Engineer: The target is a glyoxalase-like domain-containing protein from Mycobacteriales: MITEIRLQSNDGESTARFWSAIFNVPAEELGDGSWRITPAGGPTVVVDTARVWETISRYVDVTVAVDSGAPDRLRALGFEVSVDGSKAVDVNGCDNTVFLVQT

The starting antibody Fv, numbered sequentially along each chain, is: VH: QVQLVQSGAEVKKPGSSVKVSCKASGYTFTRFPISWVRQAPGQGLEYLGIIQVSTGEINYNEKFKGRVTITADKSTSTAYMELSSLRSEDTAVYYCARPTKKRREGYTYGGVWGQGTMVTVSS VL: DVVMTQSPLSLPVTLGQPASISCRSSQSVLDDNGDNQLYWFQQRPGQSPRRLIYKASNRDSGVPDRFSGSGSGTDFTLKISRVEAEDVGVYYCMQTREAPFTFGQGTKLEIK

The two are predicted to dock like this:
Amino acid sequence: MITEIRLQSNDGESTARFWSAIFNVPAEELGDGSWRITPAGGPTVVVDTARVWETISRYVDVTVAVDSGAPDRLRALGFEVSVDGSKAVDVNGCDNTVFLVQT
Amino acid sequence: QVQLVQSGAEVKKPGSSVKVSCKASGYTFTRFPISWVRQAPGQGLEYLGIIQVSTGEINYNEKFKGRVTITADKSTSTAYMELSSLRSEDTAVYYCARPTKKRREGYTYGGVWGQGTMVTVSS
Amino acid sequence: DVVMTQSPLSLPVTLGQPASISCRSSQSVLDDNGDNQLYWFQQRPGQSPRRLIYKASNRDSGVPDRFSGSGSGTDFTLKISRVEAEDVGVYYCMQTREAPFTFGQGTKLEIK
């Protein structure tokens, strides 16, 4: 069972807003410049900020279950979302594709 | 359409300062860092530093950290490089550059270059 | 700092013949994702540098297929299969594995 996913991002605030919009859960800024998003029914997401001149580890793409409002919340924040709402990317941050499945 | 357009050539006296501008267009300025590189006449390329525009964070080449200041103005989509206490060996072409970014590959550096700004330091 | 060493520094070549440029780094430029953070640039006389190859072996859009990059870790090669007159210029490798980013000294390609 996955309890936590840790991500490295070139823009931690951007990635935190991204995951906050995906789960509709506020992001918590931690004291070291990292961020935490704690959805009720899934793993905690922790975002560590890394600078653009540092190599960040790429993660596997993930598929997440979301409510029907998630694609529009992401679009409202300026994130790249596919026309059908099934994929989103945080291009300034982690730059992996997140696949969105509505339940 | 992505362009980096730099300010014009400058002639400066030793001990003075120069500030070179790099105006970005054709993309969202905050989505990419800007690097600065110089090339003395007949010489190779030398890295000065990089600014992450979205956060304002900067990495300087320590060789120049006492004399180089890199800034960005989000409102005008313009990056700046200022070199102080100029010496004759600072005579060079100064370039700004931006990476490209492909999905799942991250930043790939040196994809877009400004046209260069000649800075001549002479008495 | 990562030192990048190119050879040769001067490369006279006959039109239509192959050319090969070596770049060696003082430490590995292979990152934790399995990518070599190694780039090749061409600088024609009087112009800004132009990227040819990113991440050791990937040809940029619009770069002729006679250019190819290879290598891993510390040892890299740029090859031109058949040199054309427009290929005259200086070629640089660059690493971005660690800041400060560093360039090789350059290889000046000339037609004999």

Analyst: Every structure and outcome here is a computed prediction, with no experimental confirmation.

Engineer: With H: and L: marking the antibody's heavy and light chains, and target residues unprefixed, what do H:Ile50Val, H:Ile58Arg, H:Tyr109Trp and L:Asp31Ile do?

Analyst: H:Ile50 rests on Trp53, which H:Ile58 only grazes. H:Tyr109 hydrogen-bonds to the Val52 backbone, and L:Asp31 lies against Thr55. The design underperforms the start in silico and is dropped. Three positions keep their contacts, but H:Trp109 disengages, and H:Ser54 loses its hydrogen bond to Asp11. The missing tyrosine hydroxyl or the bulkier ring may contribute, though no swap is isolated.

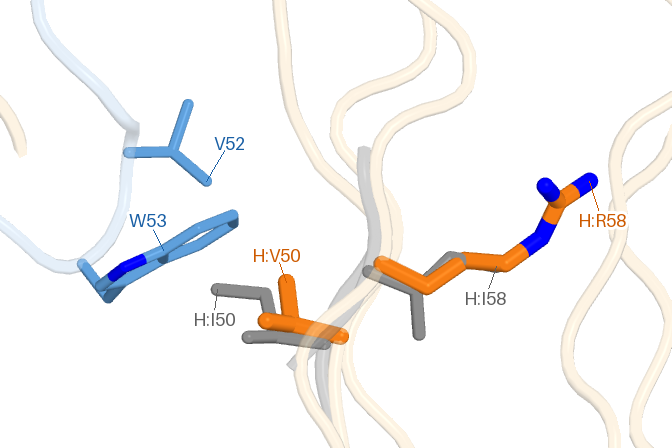
H:Ile50Val and H:Ile58Arg near Val52 and Trp53, with the old binder overlaid on the new pose, old side chains gray, new ones orange and target residues blue. These views use one predicted model apiece and draw its polar contacts as dashes; some don't hold up in repeat predictions, and the text doesn't count them.

Engineer: What about H:Arg103Tyr, H:Tyr109His, L:Asp32Arg and L:Ala99Thr?

Analyst: H:Arg103 hydrogen-bonds to Thr97 and H:Tyr109 to the Val52 backbone, while L:Asp32 has no lasting partner and L:Ala99 touches Trp53. This set comes out ahead in the prediction and becomes the working design. H:Tyr103 keeps the Thr97 bond and lies against Val89 and Asp95. L:Arg32 hydrogen-bonds to Gln8 and the Thr55 backbone, L:Thr99 stays on Trp53, and H:His109 merely brushes Val52. The tyrosine's broad ring and the arginine's reach plausibly outweigh the lost contacts.

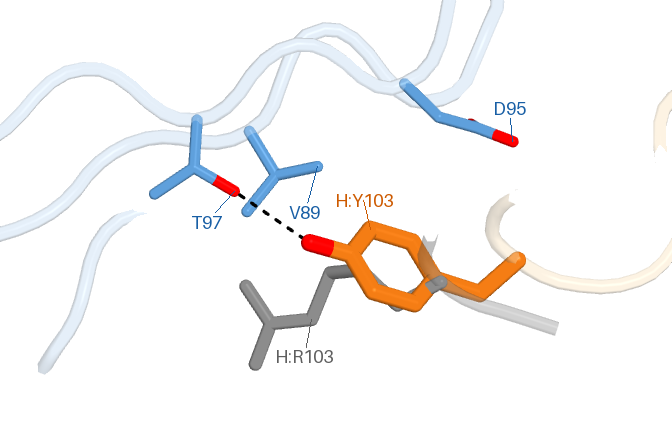
H:Arg103Tyr beside Val89, Asp95 and Thr97.

Engineer: How does H:Pro33Leu with L:Phe101Thr fare?

Analyst: H:Pro33 sits against Val52, and L:Phe101 against Trp53. The pair is computed to be unfavorable. H:Leu33 still meets Val52, but L:Thr101 loses Trp53 and the binder shifts. Threonine may be too short and polar to cover the indole ring, although replacing proline could also reshape its loop.

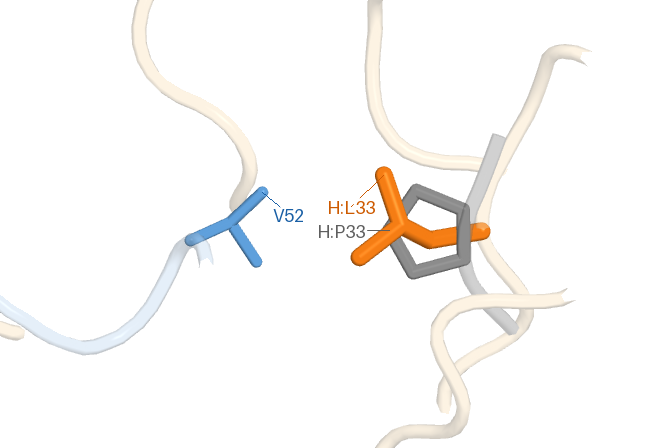
H:Pro33Leu near Val52, with the old binder overlaid on the new pose.

Engineer: And H:Arg31Thr, H:Tyr103Arg, H:Glu105Gly and L:Arg32Asn?

Analyst: H:Arg31 hydrogen-bonds to Asn92, H:Tyr103 to Thr97, and L:Arg32 to Gln8 and Thr55, while H:Glu105 skims Tyr59 and Asp95. The design comes out behind in the prediction. H:Arg103 gains a salt bridge to Asp95, but those hydrogen bonds disappear, and H:Gly105 makes little contact. The shorter H:Thr31 and L:Asn32 probably cannot reach the arginines' partners.

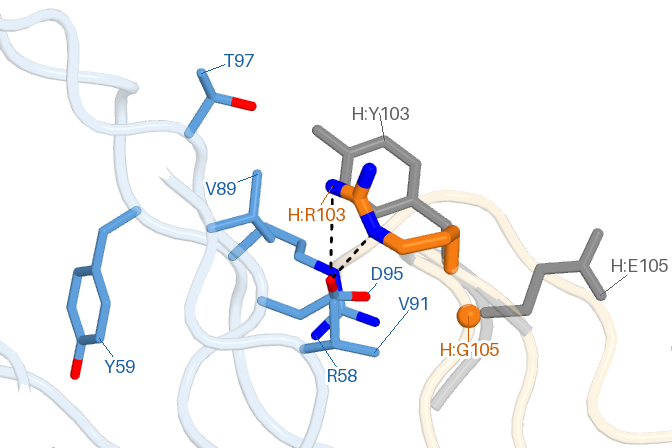
H:Tyr103Arg and H:Glu105Gly among Arg58, Tyr59, Val89, Asp95 and Thr97.

Engineer: What happens with L:Thr99Ala and L:Phe101Leu?

Analyst: Both old residues lean on Trp53. The pair outperforms the working design in silico and is carried forward. Both smaller side chains still touch Trp53, and the binder settles differently: H:Ile50 reaches Val52, H:Glu57 bonds to its backbone, and H:Ser54 regains Asp11, while H:Arg31 leaves Asn92. Trimming bulk while staying nonpolar may allow a better fit around the tryptophan.

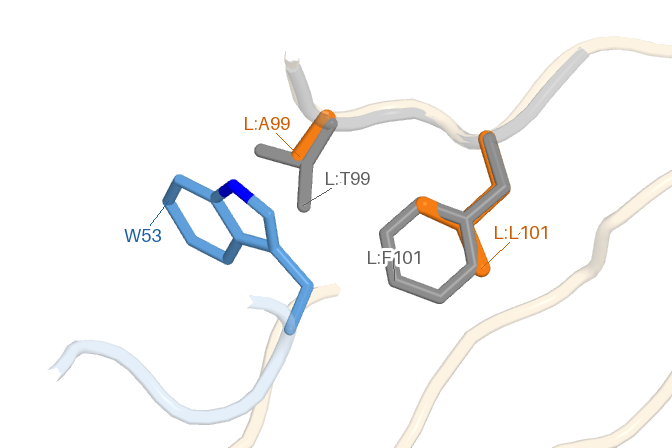
L:Thr99Ala and L:Phe101Leu around Trp53, with the old binder overlaid on the new pose.

Engineer: How about H:Glu57Asp, H:Lys101Tyr, H:Tyr103Phe and H:Tyr107Ser?

Analyst: H:Glu57 contacts Val52 and forms a salt bridge with Arg51, as H:Lys101 does with Asp95. H:Tyr103 rests on Asp95, and H:Tyr107 on Asn10. The design is computed to be strongly unfavorable. The replacements make glancing contact at most, and H:Arg104 loses its salt bridge to Asp61. Lost charge pairing with the target's aspartates is a plausible cause, but the swaps cannot be separated.

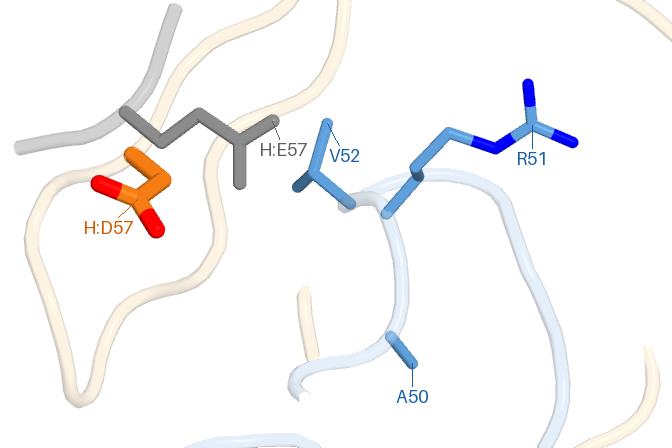
H:Glu57Asp beside Ala50, Arg51 and Val52.

Engineer: What do H:Pro33Ala and H:His109Arg give?

Analyst: H:Pro33 now only grazes Val52, whereas H:His109 lies against Trp53 and hydrogen-bonds to its backbone. This comes out far behind in the prediction. The binder cannot be placed reliably, so there are no new contacts to read. A long, charged arginine may not fit where the compact ring sits, or the other loop may need proline's rigidity.

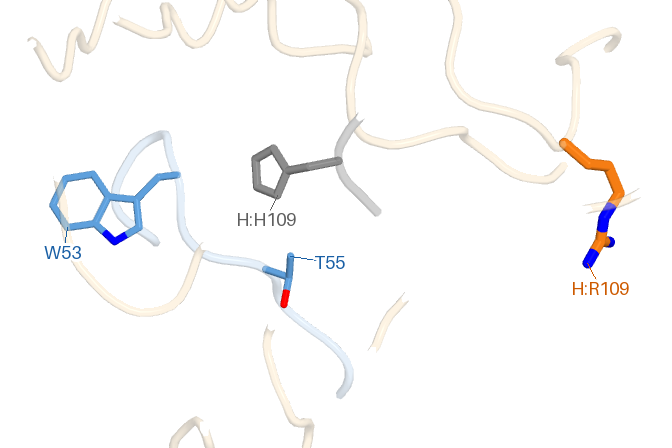
H:His109Arg near Trp53 and Thr55, overlaid on the earlier design's pose.

Engineer: And H:Glu57Gln with L:Gln37Leu?

Analyst: H:Glu57 pairs with Arg51 and bonds to the Val52 backbone, and L:Gln37 hydrogen-bonds to Thr55. The combination is computed to be favorable and becomes the working design. Yet H:Gln57 only skims Thr49, Ala50 and Val52, and L:Leu37 hardly reaches Thr55. The contacts do not explain the gain, though they suggest the Arg51 salt bridge is dispensable.

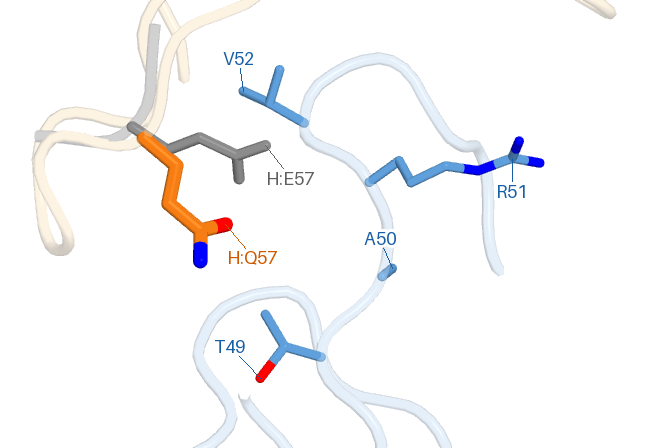
H:Glu57Gln beside Thr49, Ala50, Arg51 and Val52.

Engineer: What is the effect of H:Lys101Val and H:Tyr107Glu?

Analyst: H:Lys101 pairs with Asp95, while H:Tyr107 rests on Asn10 and bonds through its own backbone to Thr55. The design underperforms badly in silico, with no dependable placement on the target. Removing a positive charge and adding a negative one probably suits the acidic patch around Asp95 poorly, and the tyrosine ring is lost too.

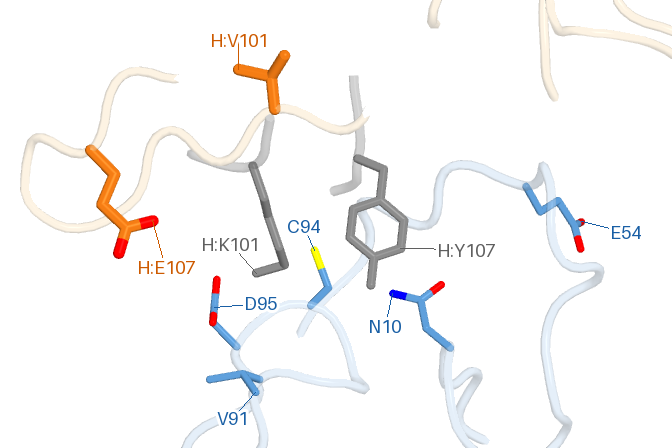
H:Lys101Val and H:Tyr107Glu near Asn10, Glu54 and Asp95, overlaid on the earlier design's pose.

Engineer: How do H:Gly106Val, H:Tyr107Thr, H:His109Ser and L:Lys55His fare?

Analyst: H:Tyr107 and H:His109 hold Asn10 and Trp53 respectively, while H:Gly106 and L:Lys55 make faint contacts around Thr55. The set comes out far behind in the prediction, and its position on the target is uncertain. Small hydroxyl side chains may not replace the rings' packing, and valine could restrict a turn that glycine allows.

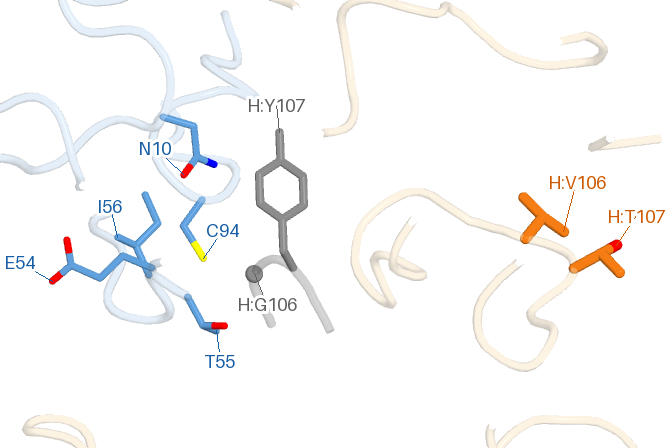
H:Gly106Val and H:Tyr107Thr near Asn10, Thr55, Ile56 and Cys94, overlaid on the earlier design's pose.

Engineer: What about H:Thr55Ser and H:Arg104Trp?

Analyst: H:Thr55 touches Asp11. H:Arg104 lies along Tyr59, forms a salt bridge with Asp61, and hydrogen-bonds to Asp95 and Thr97. The pair is computed to be highly unfavorable, and no trustworthy arrangement emerges. Tryptophan lacks arginine's charge and spread of hydrogen-bond donors, so losing that network is the likelier cause, although neither swap appears alone.

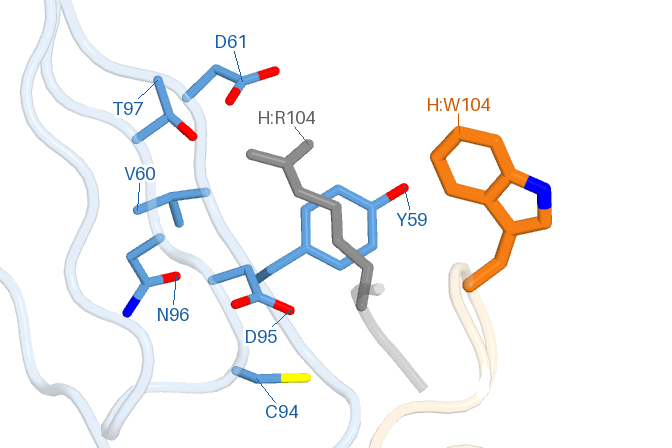
H:Arg104Trp among Tyr59, Asp61, Asp95 and Thr97, overlaid on the earlier design's pose.

Engineer: And H:Ile50Lys with L:Ala99Gln?

Analyst: H:Ile50 covers Val52 and Trp53, and L:Ala99 also meets Trp53. This design heavily underperforms in silico, leaving the binding geometry unresolved. Both swaps put longer, polar side chains at a hydrophobic patch, where crowding or burying a charge would probably be costly.

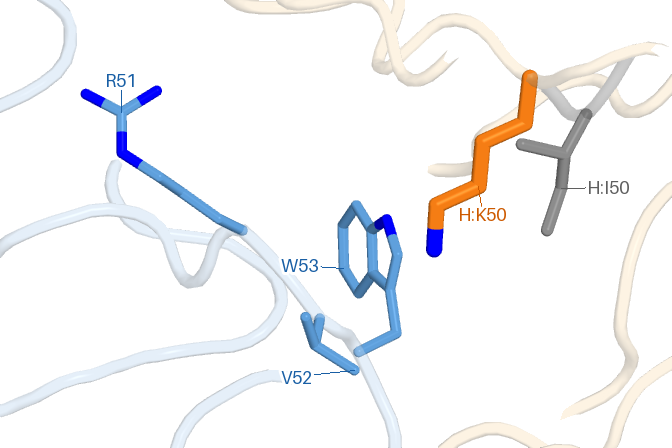
H:Ile50Lys beside Arg51, Val52 and Trp53.

Engineer: What comes of H:Ser54Asn, H:Glu105Phe, H:Gly106His and L:Arg97Val?

Analyst: H:Ser54 hydrogen-bonds to Asp11. H:Glu105 and H:Gly106 brush Thr55, Ile56 and Cys94, and L:Arg97 sits near the similarly charged Arg51. The design comes out far behind in the prediction. L:Val97 removes that repulsion, but H:Asn54 switches to Asn92, H:Phe105 meets Arg58, and H:His106 adds little. H:Tyr103 loses its packing against Asp95, and H:Arg104 its hydrogen bonds there. The added rings may pull that loop out of position.

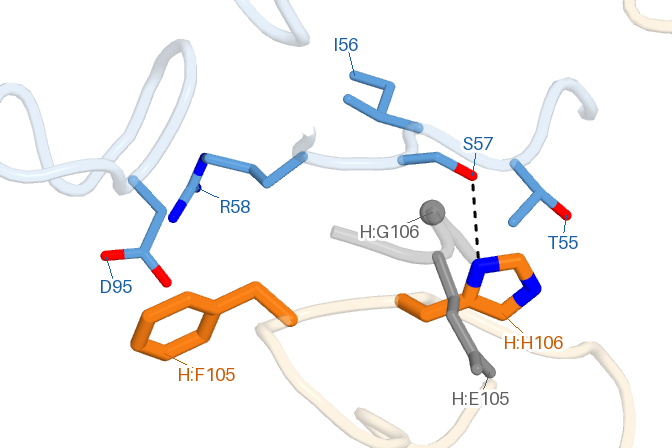
H:Gly106His and H:Glu105Phe near Ile56, Ser57, Arg58 and Asp95, with the old binder overlaid on the new pose.

Engineer: How does H:Asn59Leu with L:Ala99Val do?

Analyst: Both old residues sit against Trp53. The pair is computed to be strongly unfavorable. Both replacements still touch Trp53, so the contacts offer no clear explanation. Crowding is possible, but the similarly sized L:Thr99 appears in an earlier working design, so valine's bulk alone is a doubtful cause.

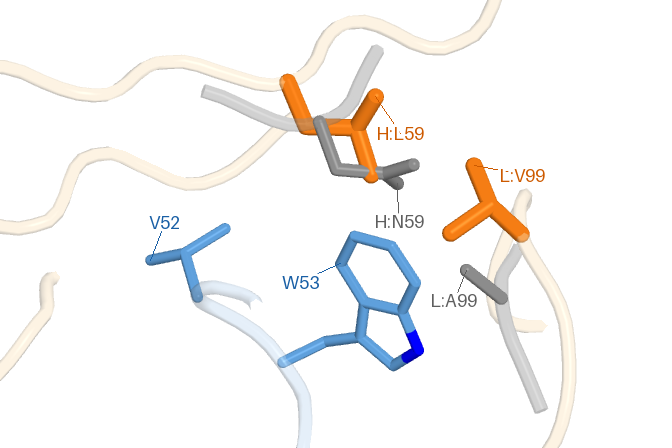
H:Asn59Leu and L:Ala99Val beside Val52 and Trp53.

Engineer: What about L:Thr96Met and L:Ala99Phe?

Analyst: L:Thr96 skims Trp53 and Thr55, and L:Ala99 rests on Trp53. The design underperforms by a wide margin in silico. L:Met96 stays marginal and L:Phe99 touches Trp53, but L:Leu101 loses that residue and H:Thr55 loses Asp11. The large ring may displace its neighbor from the tryptophan.

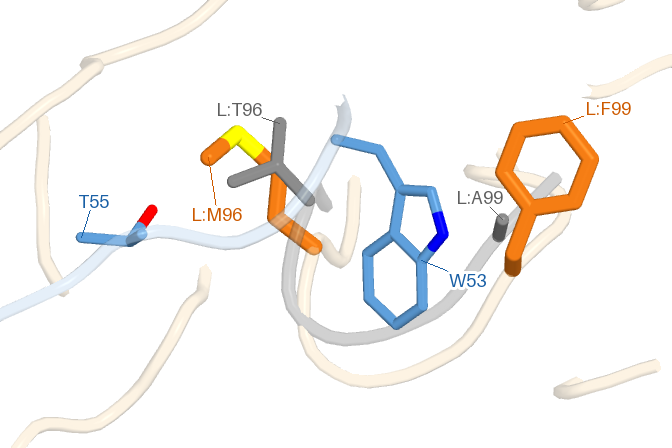
L:Ala99Phe and L:Thr96Met near Trp53 and Thr55.

Engineer: Which design is best overall?

Analyst: The one carrying H:Glu57Gln, H:Arg103Tyr, H:Tyr109His, L:Asp32Arg, L:Gln37Leu and L:Phe101Leu. It comes out far ahead of the start in the prediction, with a confidently modelled interface. Its sequence is: VH: QVQLVQSGAEVKKPGSSVKVSCKASGYTFTRFPISWVRQAPGQGLEYLGIIQVSTGQINYNEKFKGRVTITADKSTSTAYMELSSLRSEDTAVYYCARPTKKYREGYTHGGVWGQGTMVTVSS VL: DVVMTQSPLSLPVTLGQPASISCRSSQSVLDRNGDNLLYWFQQRPGQSPRRLIYKASNRDSGVPDRFSGSGSGTDFTLKISRVEAEDVGVYYCMQTREAPLTFGQGTKLEIK

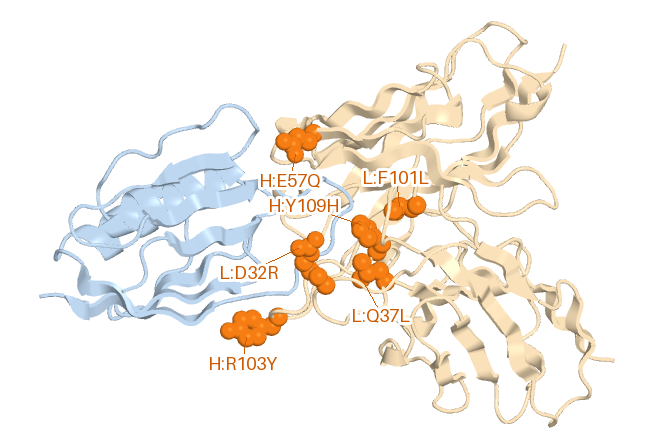
The whole final complex, with the target pale blue, the binder pale orange and side chains that differ from the start as orange spheres.

Engineer: What does this target want from a binder?

Analyst: The predictions favor a close-fitting, largely nonpolar cradle for Val52 and Trp53. It uses aliphatic H:Ile50 and L:Leu101 and small L:Ala99, edged by H:Gln52, H:Asn59 and a compact H:His109 that bonds to the target backbone.

They also favor positive charge facing Asp61 and Asp95, from H:Arg104 and H:Lys101, with aromatic H:Tyr103 on Asp95 and H:Tyr107 on Asn10. Small polar residues complete the rim: H:Ser54 and H:Thr55 at Asp11, and L:Asn33 and L:Asp35 at Ser57.

Designs tend to fall behind when they add bulk or charge around Trp53, remove those positive charges, replace H:Tyr107 or enlarge H:Gly106. Because the swaps always come in groups, each preference for a single position remains an inference.